# Minibinder mutants against a bacterial TIGR01741 family protein

The target was a bacterial TIGR01741 family protein.

Target sequence: MLKSKKKLNYRGDNMTFEEKLSEMYNKIANEIVGMIPVEWEKVYTIAYVNDRGGEVVFNYTKPGSDELNYYMNISRDYNVSEEIFDDLWMELYRSFKKLRNIFKEEGHEPWTSCEFDFTNEGKLKVSFDYID

Starting binder sequence: SLKVTTTLFILTDSKGKEYRIRATIYMFDGNITVDLEHIDPEDAKPVKPEYEVVTEPDGEKYVKISIRELN

Predicted structure:
């Protein structure tokens, strides 16, 4: 009786693995977009994460161009404070780390690299790999 | 000609502390030099990151970056 009551009231709110991933994909995409201070068309991201640290790198294109714009040039090119940019980058890194931790918590082998590519039309491609 | 690239990354020590590092890599005429900056503000435990340029048997080069652990 008490067990059933708690189950009905509490466990109906737990998120599935797929729902956790979708929430993180939206969070990561929004964080990257928040770092790009100009109009963009395509974003290409690679994140490397393991127990010893990690790195997140992205390039973006402007509308109508295939020229890749490297994420580290944003602060210089648009006069964004380095402190603000570095803090936004740290938040992005932590989001990829959390994404990796979701795999571990759900009993899946944790990836070491993640390709995270999307467009301003809402297309998203996410790929995981296991690089030693 | 001179090529310059900059990246941000995290190194984690044996106690789980994360250090945010900015690396600027200068490549000129086959030579590599690296400028490293520990960029965590207001820090009680500053570290000096170090680098080594490693040449693999096939002639490919990479940069290995590390921190010395404090006692």
């Amino acid at each position: 009786m008490l067990k059933s009551k708690k189950k009905l009231n509490y466990r109906g709110d737990n998120m599935t693995f797929e729902e956790k991933l979708s929430e993180m994909y939206n969070k990561i995409a929004n964080e990257i977009v928040g770092m790009i201070p100009v109009e963009w068309e395509k974003v290409y991201t690679i994140a490397y994460v393991n127990d010893r640290g990690g790195e997140v790198v992205f390039n973006y294109t402007k509308p109508g161009s295939d020229e890749l714009n490297y994420y580290m040039n944003i602060s210089r090119d648009y006069n964004v404070s380095e402190e603000i940019f570095d803090d936004l980058w740290m938040e992005l890194y932590r989001s990829f780390k959390k994404l990796r931790n979701i795999f571990k918590e759900e009993g899946h082998e944790p990836w070491t690299s993640c390709e995270f590519d999307f467009t301003n039309e809402g297309k998203l491609k996410v790929s995981f790999d296991y690089i030693d | 000609s001179l090529k310059v690239t900059t990246t941000l990354f995290i190194l984690t020590d044996s106690k789980g502390k994360e250090y945010r590092i900015r690396a600027t890599i200068y490549m000129f005429d086959g030579n590599i030099t690296v400028d490293l900056e520990h960029i965590d503000p207001e820090d009680a435990k500053p570290v000096k990151p170090e680098y080594e340029v490693v040449t693999e048997p096939d002639g490919e080069k990479y940069v290995k970056i590390s921190i010395r652990e404090l006692n």

All structures and outcomes below were computed predictions, and none was confirmed by experiment.

## 1. Phe9 to Ser and Thr12 to Ile

For the mutant carrying Phe9 to Ser and Thr12 to Ile, predicted binding strength grew. On the binder's first strand, Phe9 had rested against target Glu55, which the small serine only grazed. Ile12 kept threonine's backbone hydrogen bond and packing with target Arg52 and also reached target Gly53, a contact that binder Ile10 gave up. Either removing an aromatic ring from beside an acid or adding nonpolar surface at position 12 may have helped. This mutant became the working design.

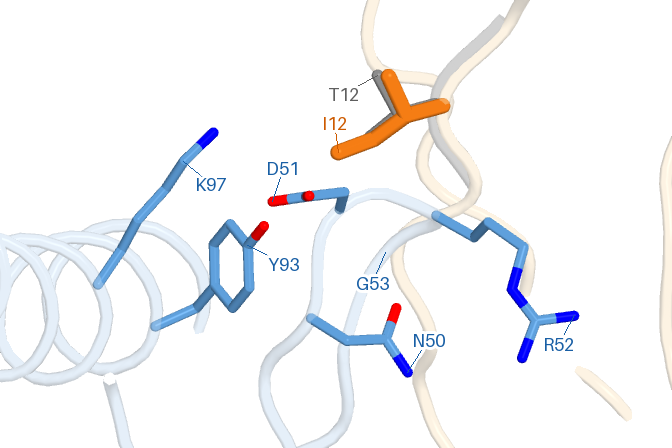
Thr12 to Ile, with the old side chain in gray, the new one in orange, and target residues including Arg52, Gly53 and Tyr93 in blue. In every panel, a dashed line is a polar contact in that particular model; the text follows the consensus of the predictions, so the two can differ.

## 2. Ile10 to His

Predicted affinity after Ile10 to His was greatly reduced. Ile10, on the first strand, had paired its backbone with target Gly54 and set its side chain against the target's helical Trp89, Met90 and Tyr93. With histidine, the binder could not be placed reliably. A polar ring probably suited this largely hydrophobic patch less well than an aliphatic side chain, and Ile10 stayed.

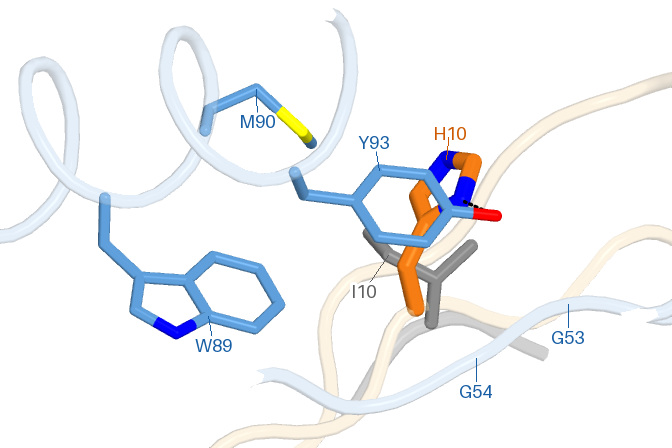
Ile10 to His beside target Gly54, Trp89, Met90 and Tyr93.

## 3. Thr6 to Pro and Leu8 to Ser

Following Thr6 to Pro and Leu8 to Ser, the modelled complex showed severely impaired binding. Both sites lay on the first strand. Thr6 had made a backbone hydrogen bond to target Tyr70 and touched Met72, while Leu8 had made one to target Tyr71 and lain against Met72 and Trp89. The mutant gave no dependable binding geometry and was dropped. Proline may have distorted the strand, or serine may have left too little hydrophobic surface.

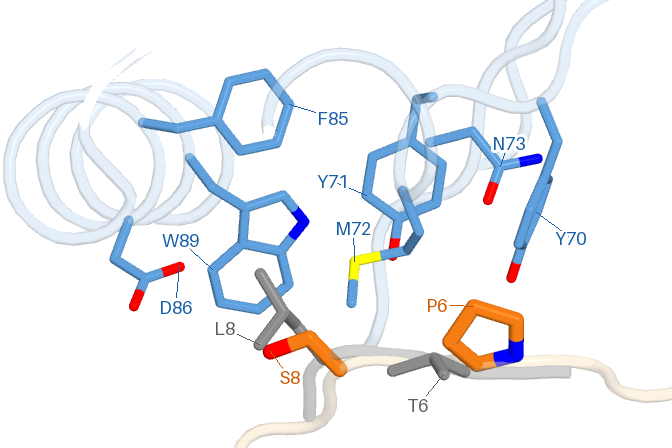
Thr6 to Pro and Leu8 to Ser near target Tyr70, Tyr71, Met72 and Trp89.

## 4. Glu18 to Arg

Introduced into the working design, Glu18 to Arg produced a large loss in predicted binding. Glu18, on the second strand, had hydrogen-bonded to target Tyr93 and formed salt bridges with target Arg94 and Lys97. The mutant's placement was uncertain, but reversing the charge beside these basic residues probably replaced attraction with repulsion. Glu18 was retained.

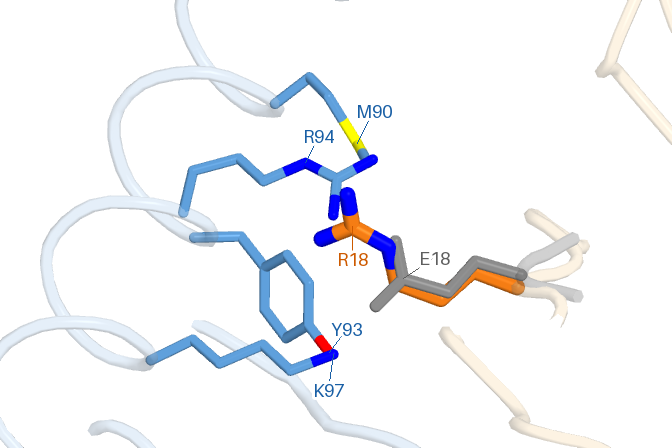
Glu18 to Arg, overlaid on the earlier design's pose, with target Tyr93, Arg94 and Lys97.

## 5. Thr6 to Phe and Leu8 to His

For the Thr6 to Phe and Leu8 to His mutant, computed binding strength shrank sharply. No trustworthy arrangement emerged to compare with the old contacts at target Tyr70, Tyr71, Met72 and Trp89. Histidine may have been too polar for leucine's site, and phenylalanine too bulky for threonine's, though their effects could not be separated. Neither was kept.

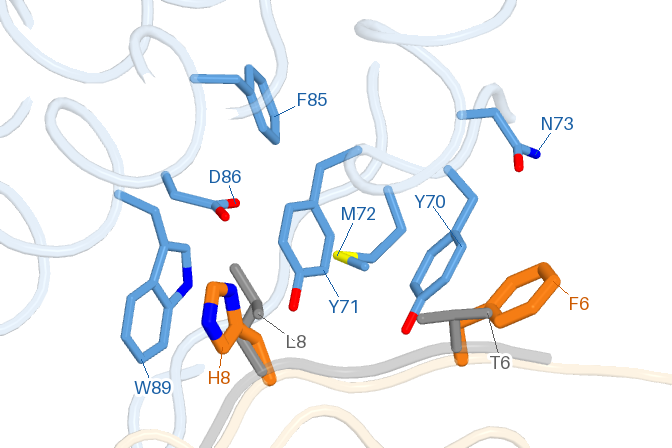
Thr6 to Phe and Leu8 to His near target Tyr70, Tyr71, Met72 and Trp89.

## 6. Leu8 to Val

Expected affinity after Leu8 to Val was reduced. Valine still touched target Met72 and Trp89, but the backbone hydrogen bond to target Tyr71 disappeared. Binder Thr7 also lost its hydrogen bond to Tyr71, and binder Arg20 its salt bridge with target Asp87. Hydrophobicity alone therefore seemed insufficient, and leucine's longer reach may have helped seat the strand. Leu8 stayed.

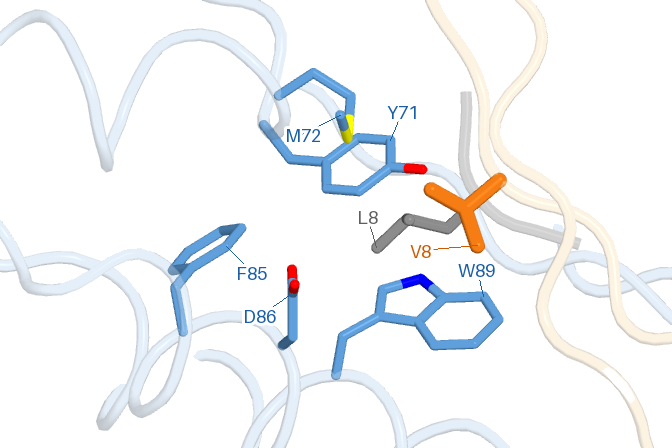
Leu8 to Val beside target Tyr71, Met72 and Trp89.

## 7. Ile10 to His and Leu11 to Trp

Following Ile10 to His and Leu11 to Trp, the complex showed much weaker predicted binding. His10 preserved isoleucine's contacts and added a hydrogen bond to target Tyr93. Next along the strand, Trp11 leaned on target Arg52, which leucine had scarcely reached. However, binder Ile12 lost its packing against target Arg52 and Gly53, and binder Glu18 its hydrogen bond to Tyr93. The new contacts may have displaced more useful ones, although histidine had already been costly alone. Both mutations were discarded.

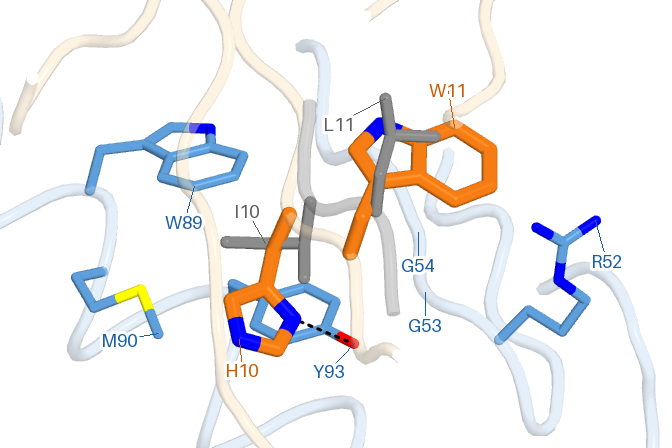
Ile10 to His and Leu11 to Trp with target Arg52, Trp89, Met90 and Tyr93.

## 8. Thr6 to Leu and Ile12 to Glu

Made together in the working design, Thr6 to Leu and Ile12 to Glu produced a steep loss in modelled binding. Thr6 had adjoined target Tyr70 and Met72, and Ile12 target Arg52 and Gly53, but the mutant's contacts could not be assigned. Glutamate might look like a partner for Arg52, yet target Asp51 was also nearby, and isoleucine's packing may have mattered more. Leu6 could equally have contributed, and neither was carried forward.

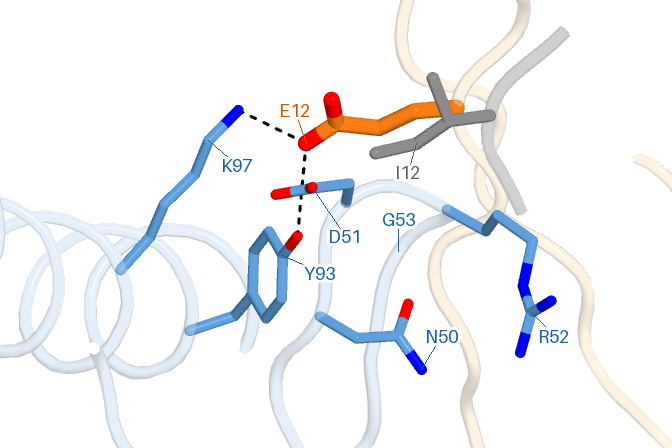
Ile12 to Glu near target Asp51, Arg52 and Gly53.

## 9. Ile12 to Val and Arg20 to Glu

With Ile12 to Val and Arg20 to Glu, predicted binding strength fell far below that of the working design. Arg20, on the second strand, had hydrogen-bonded to the backbone of target Asp86, formed a salt bridge with Asp87 and lain against Met90. The mutant lacked a reliable docked position and was set aside. Glutamate facing these aspartates was a likely cause, though the shorter Val12 may also have cost packing at target Arg52 and Gly53.

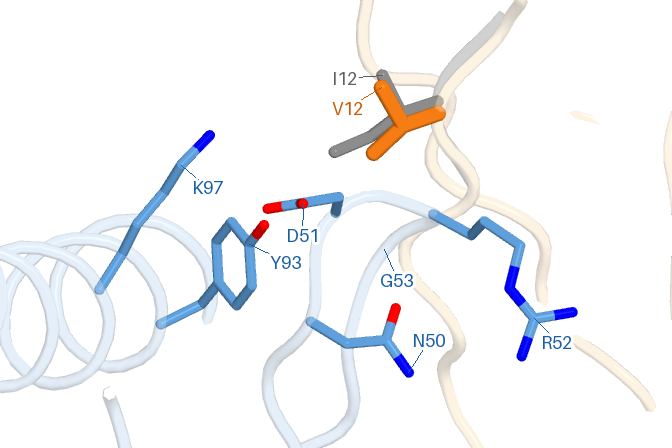
Ile12 to Val, superimposed on the earlier design's pose, with target Asp51, Arg52 and Gly53.

## 10. Ser9 to Lys

Predicted affinity after Ser9 to Lys was greatly improved. Serine had only brushed target Gly54, Glu55 and Trp89, whereas lysine lay along Glu55 and formed a salt bridge with it. Its length and positive charge apparently complemented an acid with which neither serine nor the original phenylalanine could form an ion pair. Lys9 joined the working design.

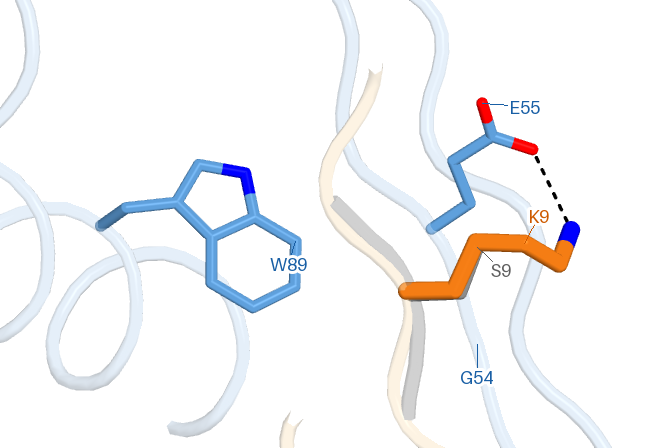
Ser9 to Lys beside target Gly54, Glu55 and Trp89.

## 11. Glu18 to Gln

Following Glu18 to Gln, the computed complex showed heavily impaired binding. Glutamine made only glancing contact with target Met90, Tyr93 and Lys97. The hydrogen bond to Tyr93 and the salt bridges with target Arg94 and Lys97 were gone. Because glutamine is nearly the same size as glutamate but neutral, this suggested that the negative charge itself mattered, consistent with mutant 4. Glu18 stayed.

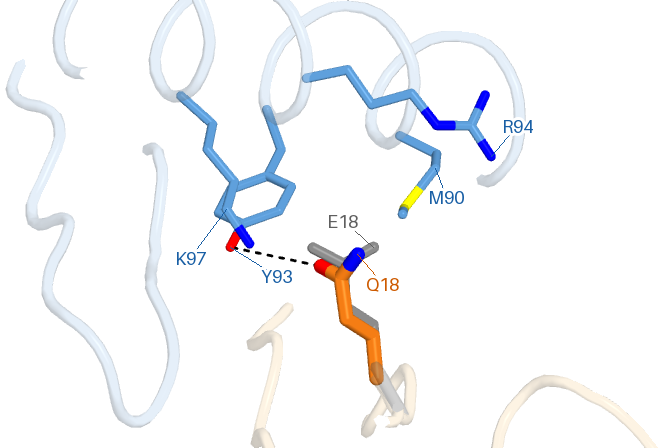
Glu18 to Gln with target Met90, Tyr93, Arg94 and Lys97.

## 12. Lys9 to Gln and Ile12 to Leu

Introduced into the working design, Lys9 to Gln and Ile12 to Leu produced a large loss in expected binding. Gln9 still touched target Glu55 but made no salt bridge. Leu12 held on to target Arg52 while losing Gly53, and binder Ile39 came away from target Asp86. The missing charge probably explained much of the loss, with the altered branching at position 12 possibly adding to it. Neither mutation was retained.

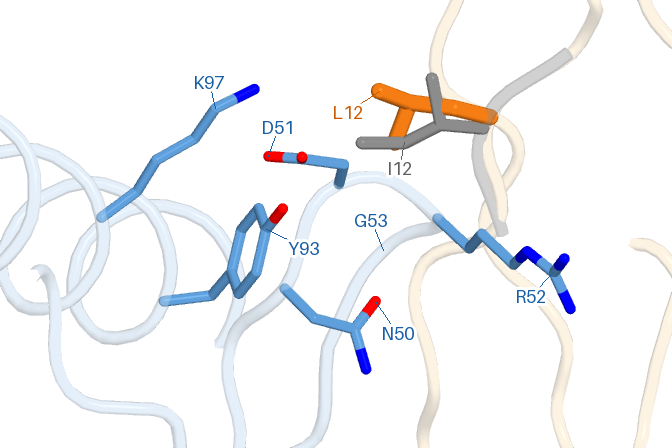
Ile12 to Leu near target Arg52, Gly53 and Tyr93.

## 13. Leu8 to Met and Arg22 to Leu

For the Leu8 to Met and Arg22 to Leu mutant, modelled binding strength shrank drastically. Leu8 had nestled against target Tyr71, Met72 and Trp89, and second-strand Arg22 had formed a salt bridge with target Asp86. The binder now sat differently: Met8 touched the target's own Glu18 and made a backbone hydrogen bond to it, Leu22 met target Leu21, and binder Thr6 left target Met72. Either mutation may have destabilized the original arrangement, and both were dropped.

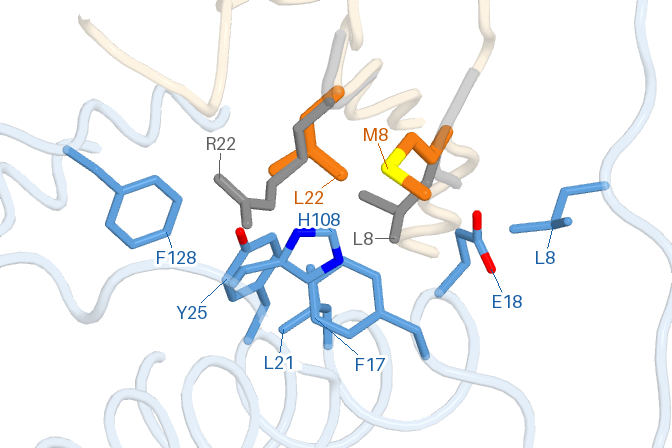
Leu8 to Met and Arg22 to Leu, with the old binder overlaid on the new pose, near target Phe17, Glu18, Leu21 and Tyr25.

## 14. Ile12 to Lys

Computed affinity after Ile12 to Lys was reduced. Lysine kept the backbone hydrogen bond to target Arg52 and the packing against Arg52 and Gly53. Binder Ile10 even gained packing with target Gly53 and Gly54, as did binder Glu18 with target Tyr93, so the contacts did not explain the decline. A positive charge near target Arg52 and Lys97 may have been unfavorable. Ile12 remained.

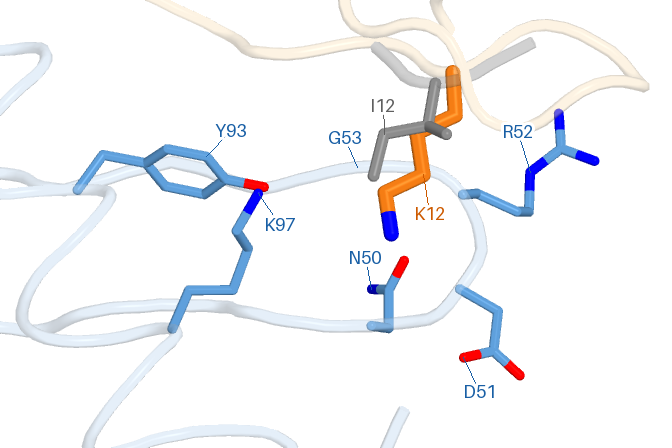
Ile12 to Lys near target Arg52, Gly53 and Lys97.

## 15. Leu8 to Tyr and Arg20 to Glu

Following Leu8 to Tyr and Arg20 to Glu, the complex was predicted to bind far more weakly. Its geometry was too uncertain for new contacts to be read. Tyrosine may have crowded leucine's site among target Tyr71, Met72 and Trp89, while Glu20 again put a negative charge where arginine had engaged target Asp86 and Asp87. The working design was unchanged.

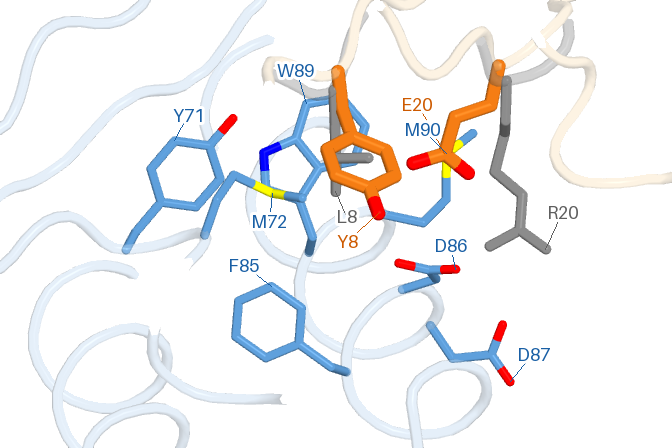
Leu8 to Tyr and Arg20 to Glu, overlaid on the earlier design's pose, with target Tyr71, Asp86, Asp87 and Trp89.

## 16. Ile39 to Leu

Placed in the working design, Ile39 to Leu produced essentially no net change in predicted binding. Both side chains reached from a binder loop to rest against target Asp86, suggesting that this contact tolerated either branching pattern. Ile39 was kept.

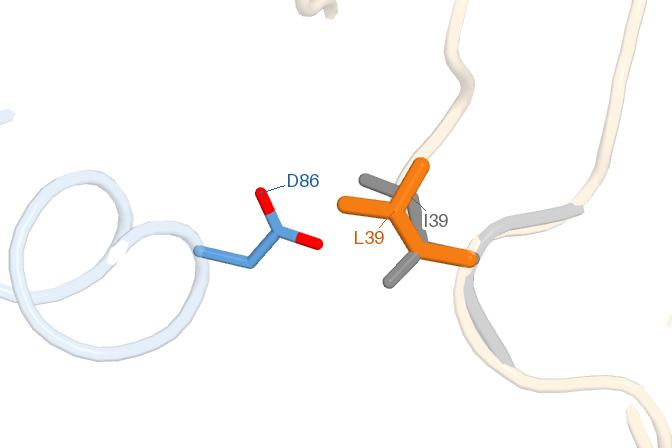
Ile39 to Leu beside target Asp86.

## 17. Ile10 to Val and Met27 to Asp

For the Ile10 to Val and Met27 to Asp mutant, predicted binding strength grew. Val10 preserved the backbone pairing with target Gly54 and the packing against target Trp89, Met90 and Tyr93. Position 27, on the second strand, had no persistent contact with the target before or after. The contacts thus left the gain unexplained. Valine may have fitted more easily, or aspartate may have acted indirectly. Both entered the working design.

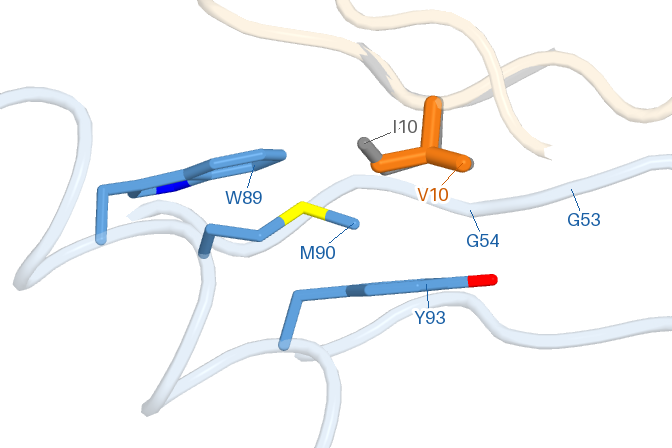
Ile10 to Val beside target Gly54, Trp89, Met90 and Tyr93.

## 18. Lys9 to Leu and Lys48 to Glu

Expected affinity after Lys9 to Leu and Lys48 to Glu was greatly reduced. Leu9 lost the salt bridge and only skimmed target Gly54, Glu55 and Trp89. Packing also lapsed between binder Thr7 and target Glu55 and between binder Leu8 and target Tyr71, and binder Arg20 lost its hydrogen bond to the backbone of target Asp86. Position 48, on the fourth strand, made no lasting target contact with either side chain, so the loss of Lys9 was the likelier cause. Neither mutation was kept.

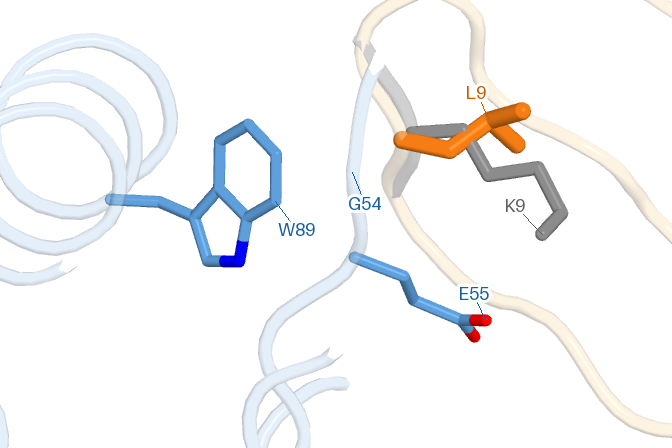
Lys9 to Leu beside target Gly54, Glu55 and Trp89.

## The final design

Mutant 17 ranked best overall, with a confidently modelled interface and far stronger predicted binding than the start. It carried Phe9 to Lys, Ile10 to Val, Thr12 to Ile and Met27 to Asp.

Final binder sequence: SLKVTTTLKVLIDSKGKEYRIRATIYDFDGNITVDLEHIDPEDAKPVKPEYEVVTEPDGEKYVKISIRELN

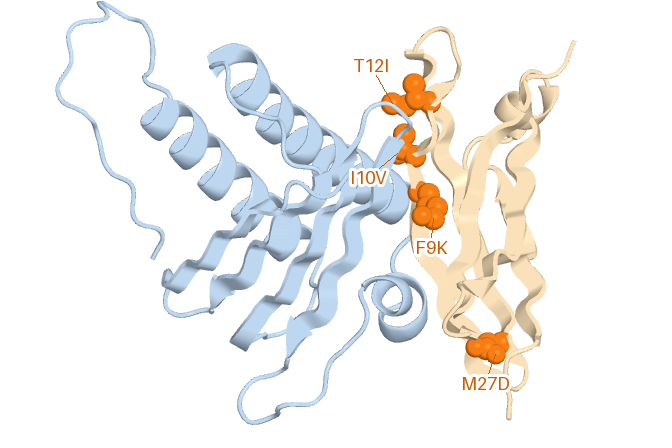
The whole final complex, with the target in pale blue, the binder in pale orange and side chains that differ from the start as orange spheres.

## What the predictions favored

The predictions favored a first strand held by backbone hydrogen bonds from binder positions 6, 8, 10 and 12 to target Tyr70, Tyr71, Gly54 and Arg52, respectively. Aliphatic side chains fared best at the last three: leucine at 8 against target Met72 and Trp89, valine or isoleucine at 10 against target Trp89, Met90 and Tyr93, and isoleucine at 12 against target Arg52 and Gly53. Binder Thr7 added hydrogen bonds to target Glu55 and Tyr71. Thr6 was never mutated alone, so its own importance remained uncertain.

Around this core, the predictions favored complementary charges. The clearest cases were lysine at 9 for target Glu55 and glutamate at 18 for target Arg94 and Lys97. Arginines at 20 and 22 matched target Asp87 and Asp86, although they were changed only in double mutants. Loop position 39 accepted isoleucine or leucine.

The changes to avoid, by these predictions, were neutralizing or reversing those charges, placing histidine at 10 or lysine at 12, and shortening Leu8 to valine. Every other replacement of Leu8, each made alongside a second mutation, was also strongly disfavored.